# Shaping a nanobody against a DUF1987 protein

One helical glutamate stood out on the target, a DUF1987 domain-containing protein from a Bacteroidales bacterium. The starting nanobody reached it from both CDR1 and CDR3, engaging its charged side chain as well as its backbone.

Target sequence: MKDLRIEGTKYTPEIIFDCTNKHFSISGNSRPENADAFFKEVFNWFEINGEEVMKLDAVGLIIDLEYFNSSSSKQILNILYKLEYLNPNNTVIKWYYDDEDEEILDAGKEFEEVTSLSFEFHKKR

Starting nanobody: QVQLVESGGGLVQAGGSLRLSCAASGFTYPITATRWYRQAPGKEREWVAAINLQDGRTYYADSVKGRFTISRDNAKNTVYLQMNSLKPEDTAVYYCNVKEKDSNGRAVYYWGQGTQVTVSA

Predicted complex (target, then binder):
Amino acid sequence: MKDLRIEGTKYTPEIIFDCTNKHFSISGNSRPENADAFFKEVFNWFEINGEEVMKLDAVGLIIDLEYFNSSSSKQILNILYKLEYLNPNNTVIKWYYDDEDEEILDAGKEFEEVTSLSFEFHKKR
Amino acid sequence: QVQLVESGGGLVQAGGSLRLSCAASGFTYPITATRWYRQAPGKEREWVAAINLQDGRTYYADSVKGRFTISRDNAKNTVYLQMNSLKPEDTAVYYCNVKEKDSNGRAVYYWGQGTQVTVSA
């Protein structure tokens, strides 16, 4: 079992998926030039480690993004559906939002509506 | 009684089209979202498309984007999945899933029995 660790940049998020420590996070900013290419590594990780994710008794995915564009939004939703398949009953999406950023909160509420996952909304301010 | 009726599956050659329907009746509370899933033999069930019935936004899995379109007819309380440019890889049982929200905001989910789609090479 191998963890996923992608360092964040000005344009791309930090991504940590660690089954051993049950730490899952996507944080920072997401506006890659090619979202399909950037997130391919994430989906390859699920392809390899999906059975280990299925076995977890808790998956808390932290989404703590200051900004993400529409192409990243689609990739985030695809990640949520992957988790819905792999471990629906033990997955909680911990969605962080700044009070001043209505678009981040609205996106989280939208994803809650179209998925079967449990969400926690965490106000940063 | 709550009823969820899927239809529109069948056999089609590669490159062809099919339109699936998911007709809902007997619900007490608003249906707020409808999703389509599929499961091929020996494979995991996967999400295909979703529509938020409150605002009309639609979402698609990468494998079907540009080829499939989810839509609704509120007068008939029916959601459709238009499937164009079908490939053998699209062969699966297709399931519709309906999300109902009660007066307390609790979600209840209902599954159809599935409709077979077979795409020949």
């Amino acid at each position: 079992m191998k963890d996923l660790r992608i360092e964040g940049t000005k344009y791309t998020p930090e991504i940590i998926f660690d089954c051993t420590n049950k730490h899952f996070s996507i944080s920072g900013n997401s506006r890659p030039e090619n979202a399909d290419a950037f997130f391919k590594e994430v989906f390859n990780w699920f392809e390899i480690n999906g059975e280990e994710v299925m076995k977890l008794d808790a998956v808390g995915l932290i989404i703590d993004l200051e900004y993400f564009n529409s192409s990243s939004s689609k990739q985030i939703l695809n990640i949520l559906y992957k988790l819905e398949y792999l471990n629906p009953n033990n997955t909680v999406i911990k969605w962080y939002y700044d009070d001043e950023d209505e678009e981040i909160l609205d996106a989280g509420k939208e994803f809650e509506e179209v998925t079967s996952l449990s969400f926690e909304f965490h106000k940063k301010r | 009684q709550v009823q969820l009726v899927e239809s529109g599956g069948g056999l089609v050659q590669a490159g062809g089209s099919l339109r699936l329907s998911c007709a809902a009746s007997g619900f007490t509370y608003p249906i707020t979202a409808t999703r389509w899933y599929r499961q091929a033999p020996g494979k995991e069930r996967e999400w295909v498309a979703a529509i938020n019935l409150q605002d009309g936004r639609t979402y698609y899995a990468d494998s079907v984007k540009g080829r499939f379109t989810i839509s609704r007819d509120n007068a008939k309380n029916t959601v459709y999945l238009q499937m164009n440019s079908l490939k053998p890889e699209d062969t699966a049982v297709y399931y519709c899933n309906v999300k109902e929200k009660d007066s307390n905001g609790r979600a209840v989910y209902y599954w159809g029995q599935g409709t077979q789609v077979t795409v020949s090479a």

That glutamate was the target's Glu113, and the site also included Glu110, Glu84 and a more hydrophobic patch of Leu77, Tyr81 and Val114. Numbering runs sequentially along each chain and follows no antibody scheme. Every structure, gain and loss described here was estimated by computer, and none was measured.

Each mutant was built on the current lead and compared with it, beginning with the starting nanobody.

## Thr32 to Phe and Tyr109 to Ser

In the nanobody, Thr32 of CDR1 hydrogen-bonded to target Glu113, while Tyr109 of CDR3 rested against target Ser116. The calculation strongly disfavored this mutant, and no reliable binding pose emerged. Phenylalanine cannot form threonine's hydrogen bond, and serine offers far less surface than tyrosine, so either mutation could have hurt.

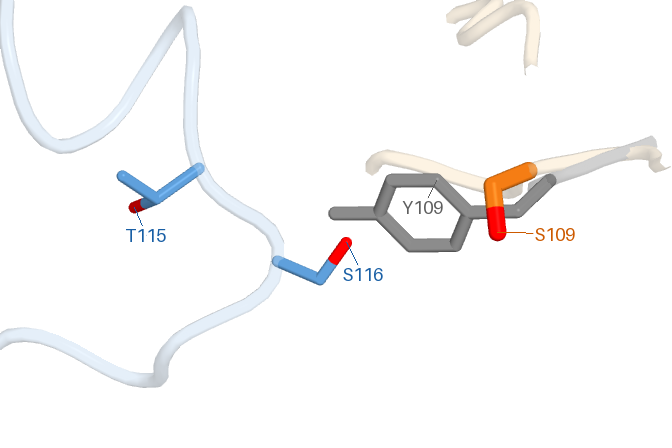
Tyr109 to Ser beside target Thr115 and Ser116, with the old side chain in gray, the new one in orange and target residues in blue. Each close-up shows one of several predicted models, with close polar atoms joined by dashes; the discussion ignores those that don't recur across predictions.

## Ala33 to Ser and Tyr59 to Phe

Ala33 in CDR1 only grazed target Glu113 and Val114. Tyr59 in CDR2 lay against target Leu77, Glu110 and Val114 and hydrogen-bonded to that glutamate. This mutant was superior by the score and became the current lead.

Ser33 nestled against target Glu113, hydrogen-bonding to its side chain and backbone. Phe59 kept the ring's packing without the hydrogen bond. Elsewhere, nanobody Trp47 gained a hydrogen bond to target Tyr81, and nanobody Lys99 traded its salt bridge with target Glu113 for a hydrogen bond to the backbone of target Thr115. The gain may have come from serine's polar contacts, from a greasier ring suiting the hydrophobic patch, or from both.

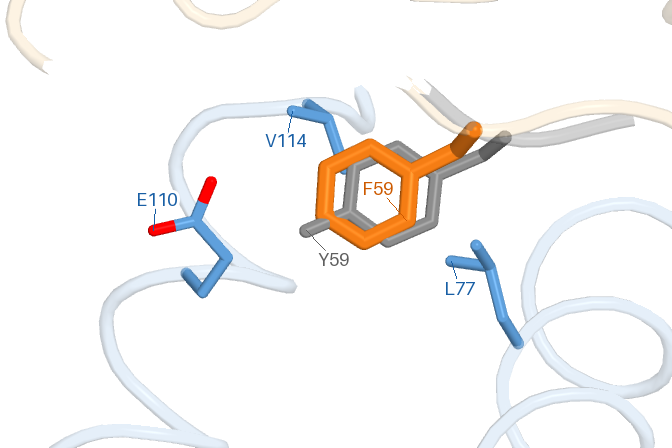
Tyr59 to Phe, with target Leu77, Glu110 and Val114.

## Asp55 to Glu and Phe59 to Ile

Asp55 in CDR2 held its negative charge near target Glu110, and Phe59 covered the adjoining hydrophobic patch. The result was far inferior by the score, with no dependable placement on the target. Glutamate preserved the like charge, and branched isoleucine may have been a poor substitute for a flat ring.

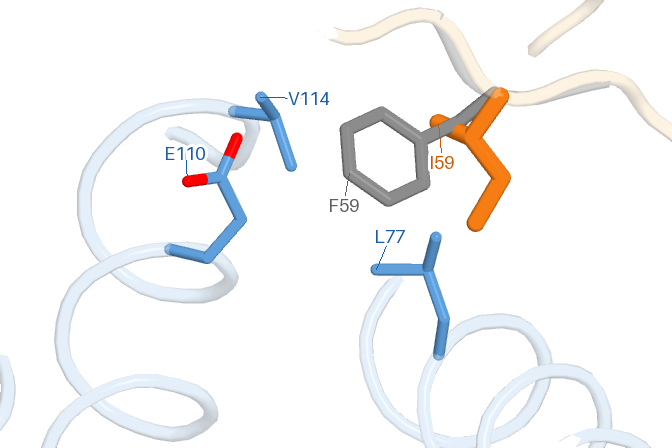
Phe59 to Ile near target Leu77, Glu110 and Val114.

## Arg35 to Gln and Phe59 to Leu

In the current lead, Arg35 of CDR1 brushed target Tyr81, Glu113, Val114 and Thr115, while Phe59 sat on its patch. The pair was heavily disfavored by the calculation, and the complex could not be modelled confidently. Losing a positive charge near an acidic surface was one plausible cause, and losing the aromatic ring was another.

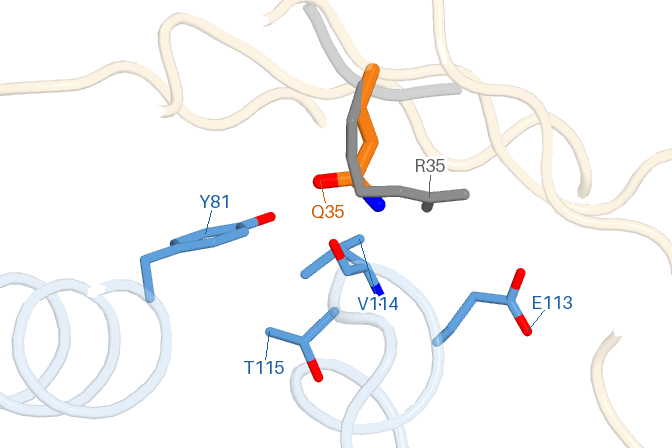
Arg35 to Gln among target Tyr81, Glu113, Val114 and Thr115.

## Asn52 to Arg and Arg57 to Tyr

Both CDR2 residues touched target Glu110. Asn52 also hydrogen-bonded to it and leaned on target Glu113. By the score, this mutant was far inferior, and its pose was uncertain. Arginine might seem a natural partner for glutamates, but it may have been too long for the space asparagine occupied.

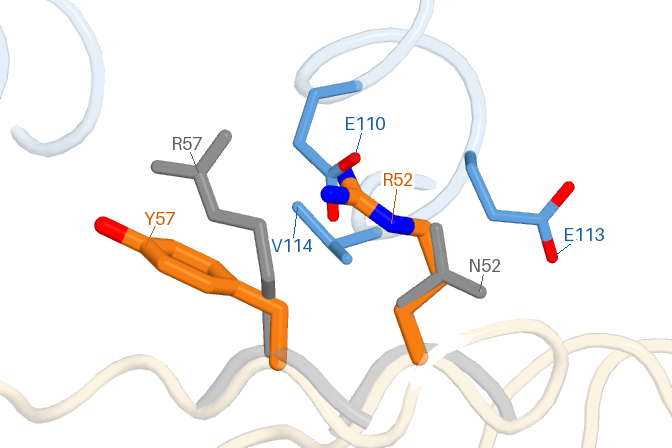
Asn52 to Arg and Arg57 to Tyr, with target Glu110, Glu113 and Val114.

## Gln54 to His and Arg57 to Gly

Gln54 in CDR2 made only glancing contact with target Glu113, whereas Arg57 lay along target Glu110. The calculation disfavored these mutations by a wide margin and found no convincing pose. Glycine leaves no side chain for packing and could also have loosened the loop.

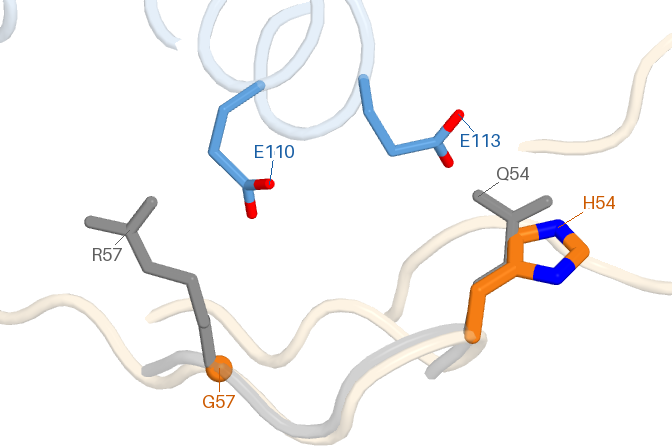
Gln54 to His and Arg57 to Gly beside target Glu110 and Glu113.

## Ala50 to Gly and Arg57 to Trp

Ala50 in CDR2 lightly touched target Tyr81 and Val114, and Arg57 contacted target Glu110. This combination proved greatly inferior by the score. With no trustworthy pose, contacts could not explain why, though a more flexible backbone or tryptophan's bulk might have contributed.

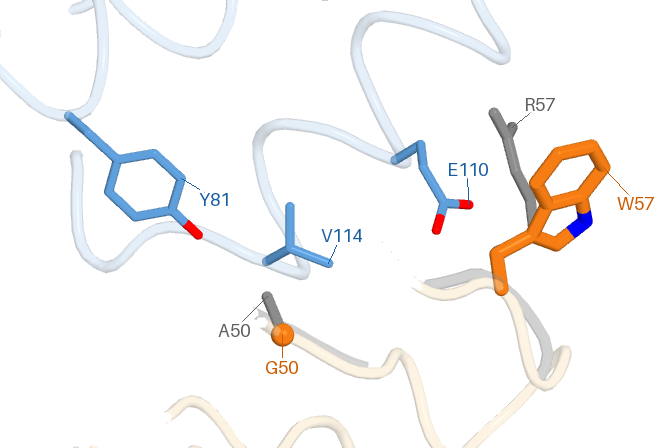
Ala50 to Gly and Arg57 to Trp, with target Tyr81, Glu110 and Val114.

## Asn52 to Arg and Lys101 to His

Asn52 hydrogen-bonded to target Glu110, and Lys101 in CDR3 formed a salt bridge with target Glu113. The mutant was sharply disfavored by the calculation, which could not place it reliably. Histidine is mostly uncharged at neutral pH, so it probably gave up the salt bridge, adding to any crowding from Arg52.

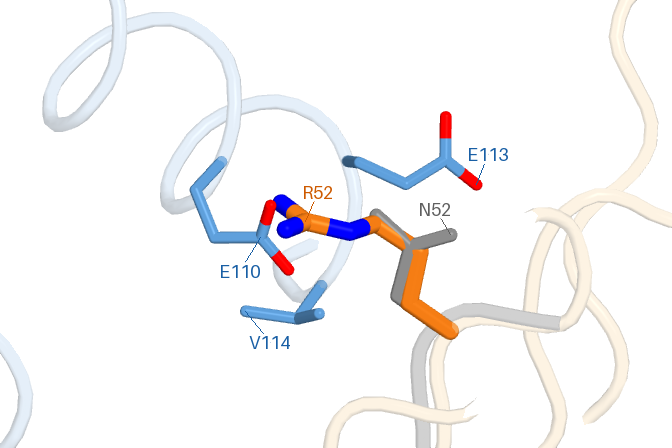
Asn52 to Arg near target Glu110, Glu113 and Val114.

## Asn52 to Arg and Phe59 to Tyr

Asn52 and Phe59 both lay against target Glu110, with the asparagine supplying a hydrogen bond. The outcome was far inferior by the score, again without a credible pose. Because Tyr59 had been compatible with the starting interface, suspicion fell mainly on Arg52, although it was never tested alone.

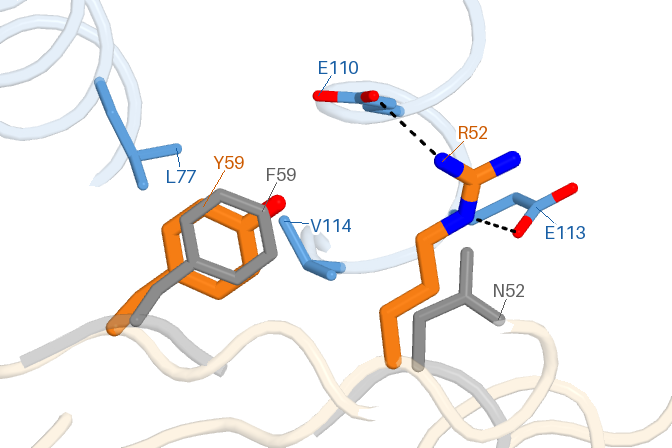
Asn52 to Arg and Phe59 to Tyr, with target Leu77, Glu110, Glu113 and Val114.

## Arg35 to Ser and Phe59 to Trp

Arg35 skimmed the target around Val114, and Phe59 spanned target Leu77, Glu110 and Val114. The calculation disfavored this mutant.

The nanobody shifted, and Ser35 made no lasting contact. Trp59 hydrogen-bonded to target Glu110 and pressed on Glu113 and Val114, leaving Leu77. Nanobody Tyr37 gained contacts with target Glu84 and Ser116, but nanobody Thr32 and Ser33 lost hydrogen bonds to target Glu113. The larger ring, the shorter side chain at 35, or both may have pulled CDR1 out of position.

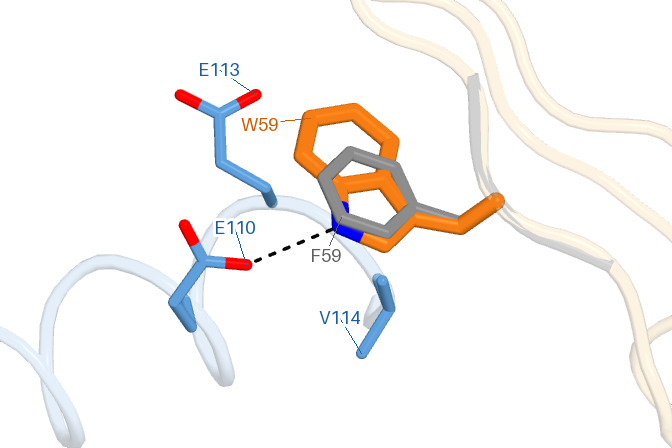
Phe59 to Trp beside target Glu110, Glu113 and Val114.

## Thr32 to Trp and Asp55 to Lys

Thr32 hydrogen-bonded to target Glu113, while Asp55 sat near the similarly charged target Glu110. By the score, the mutant was markedly inferior, a large drop that left the pose unresolved. Lysine should have relieved the repulsion, but any benefit may have been outweighed by replacing a small hydrogen-bonding residue with a bulky ring.

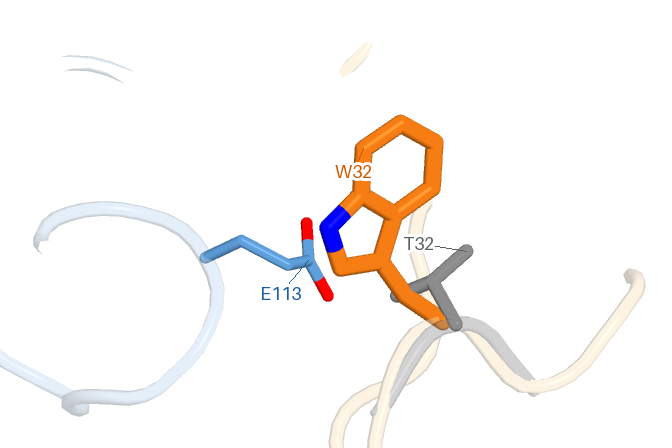
Thr32 to Trp next to target Glu113.

## Asn52 to His and Phe59 to Leu

Asn52 nestled against target Glu110 and Glu113, and Phe59 reached target Leu77 and Val114. The calculation strongly disfavored the pair and gave no reliable complex. This was consistent with a need for a compact residue at 52, a ring at 59, or both.

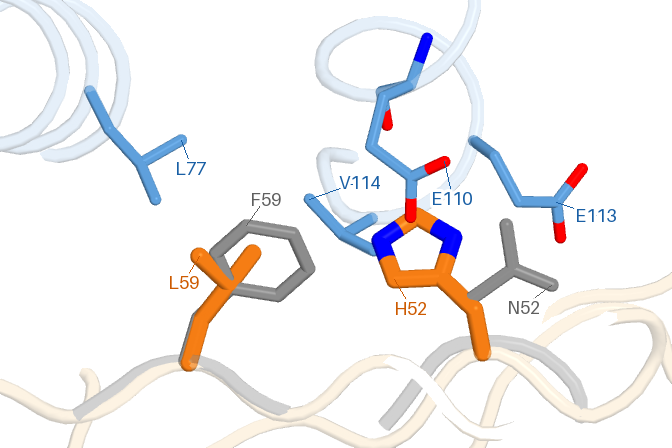
Asn52 to His and Phe59 to Leu, with target Leu77, Glu110, Glu113 and Val114.

## Arg57 to Ser and Phe59 to Tyr

Arg57 and Phe59 both rested on target Glu110. Their replacement was inferior by the score. Ser57 scarcely reached that glutamate, while Tyr59 kept the ring's packing and regained its hydrogen bond. Nanobody Trp47 lost its hydrogen bond to target Tyr81. The restored bond at 59 apparently did not make up for what was lost, perhaps chiefly the packing at 57.

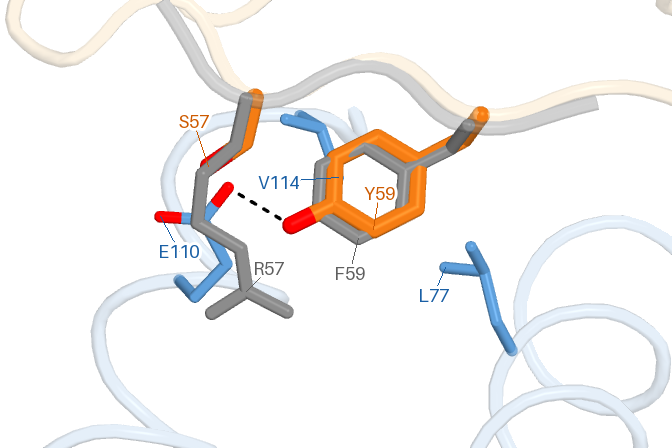
Arg57 to Ser and Phe59 to Tyr near target Leu77, Glu110 and Val114.

## Ser33 to Ala and Arg57 to Ile

Ser33 hydrogen-bonded to target Glu113, and Arg57 lay against target Glu110. The calculation favored this mutant, making it the current lead.

Ala33 again only grazed target Glu113 and Val114, while Ile57 maintained the packing on Glu110. Nanobody Arg35 and Lys99 recovered salt bridges with target Glu84 and Glu113, respectively, although nanobody Trp47 lost its hydrogen bond to target Tyr81. Serine's bonds were evidently dispensable in this setting. Position 57 seemed to need suitable packing more than positive charge, but neither mutation could be credited alone.

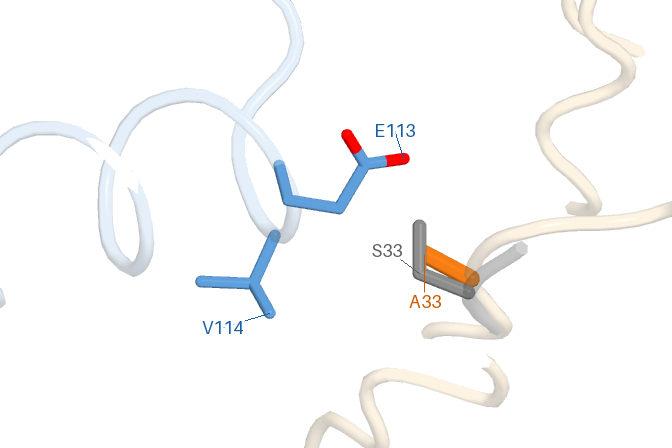
Ser33 to Ala beside target Glu113 and Val114.

## Ile51 to Lys and Phe59 to Arg

Ile51 in CDR2 just brushed target Val114, which Phe59 covered along with Leu77 and Glu110. This mutant was far inferior by the score and had no dependable pose. Arginine probably suited the hydrophobic patch poorly, and lysine may have disturbed a position that usually faces into the nanobody's fold.

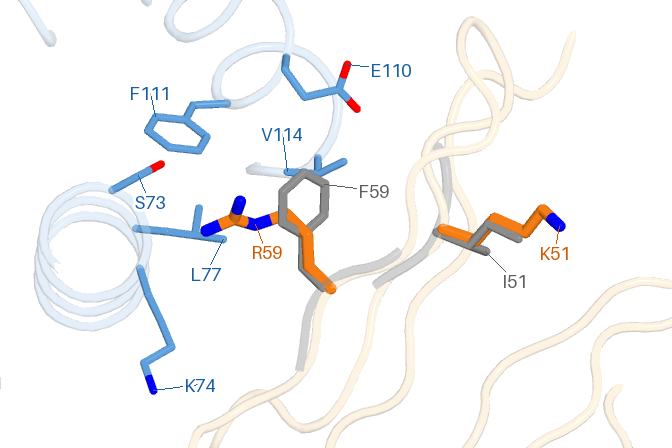
Ile51 to Lys and Phe59 to Arg, with target residues including Leu77, Glu110 and Val114.

## The final design: Arg57 to Ile and Tyr59 to Phe

The best design overall came from the Ser33 to Ala and Arg57 to Ile mutant. With position 33 restored, it differed from the start only by Ile57 and Phe59. It was far superior to the start by the score, and its interface was predicted with confidence.

Final nanobody: QVQLVESGGGLVQAGGSLRLSCAASGFTYPITATRWYRQAPGKEREWVAAINLQDGITFYADSVKGRFTISRDNAKNTVYLQMNSLKPEDTAVYYCNVKEKDSNGRAVYYWGQGTQVTVSA

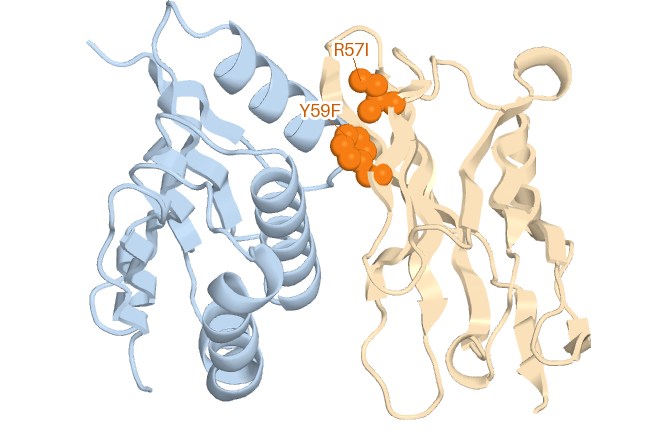
The final complex, with the target in pale blue, the nanobody in pale orange, and its Ile57 and Phe59 side chains as orange spheres.

## What this target wants from a binder

The predictions favored well-sized hydrophobic side chains in CDR2: phenylalanine at 59 over target Leu77 and Val114, and isoleucine at 57 against target Glu110. Nanobody Trp47 extended this packing from the framework to target Leu77 and Tyr81.

Around that patch, the favored design kept compact hydrogen-bonding residues, with Thr32 meeting target Glu113 and Asn52 meeting target Glu110. Its positive charges had specific partners: Arg35 paired with target Glu84, and Lys99 and Lys101 with target Glu113.

The predictions disfavored mutants with bulky residues at nanobody positions 32 or 52, tiny or aromatic ones at 57, a missing or enlarged ring at 59, or lost charge at 35 or 101. Since all mutations came in pairs, these are patterns to test rather than isolated effects.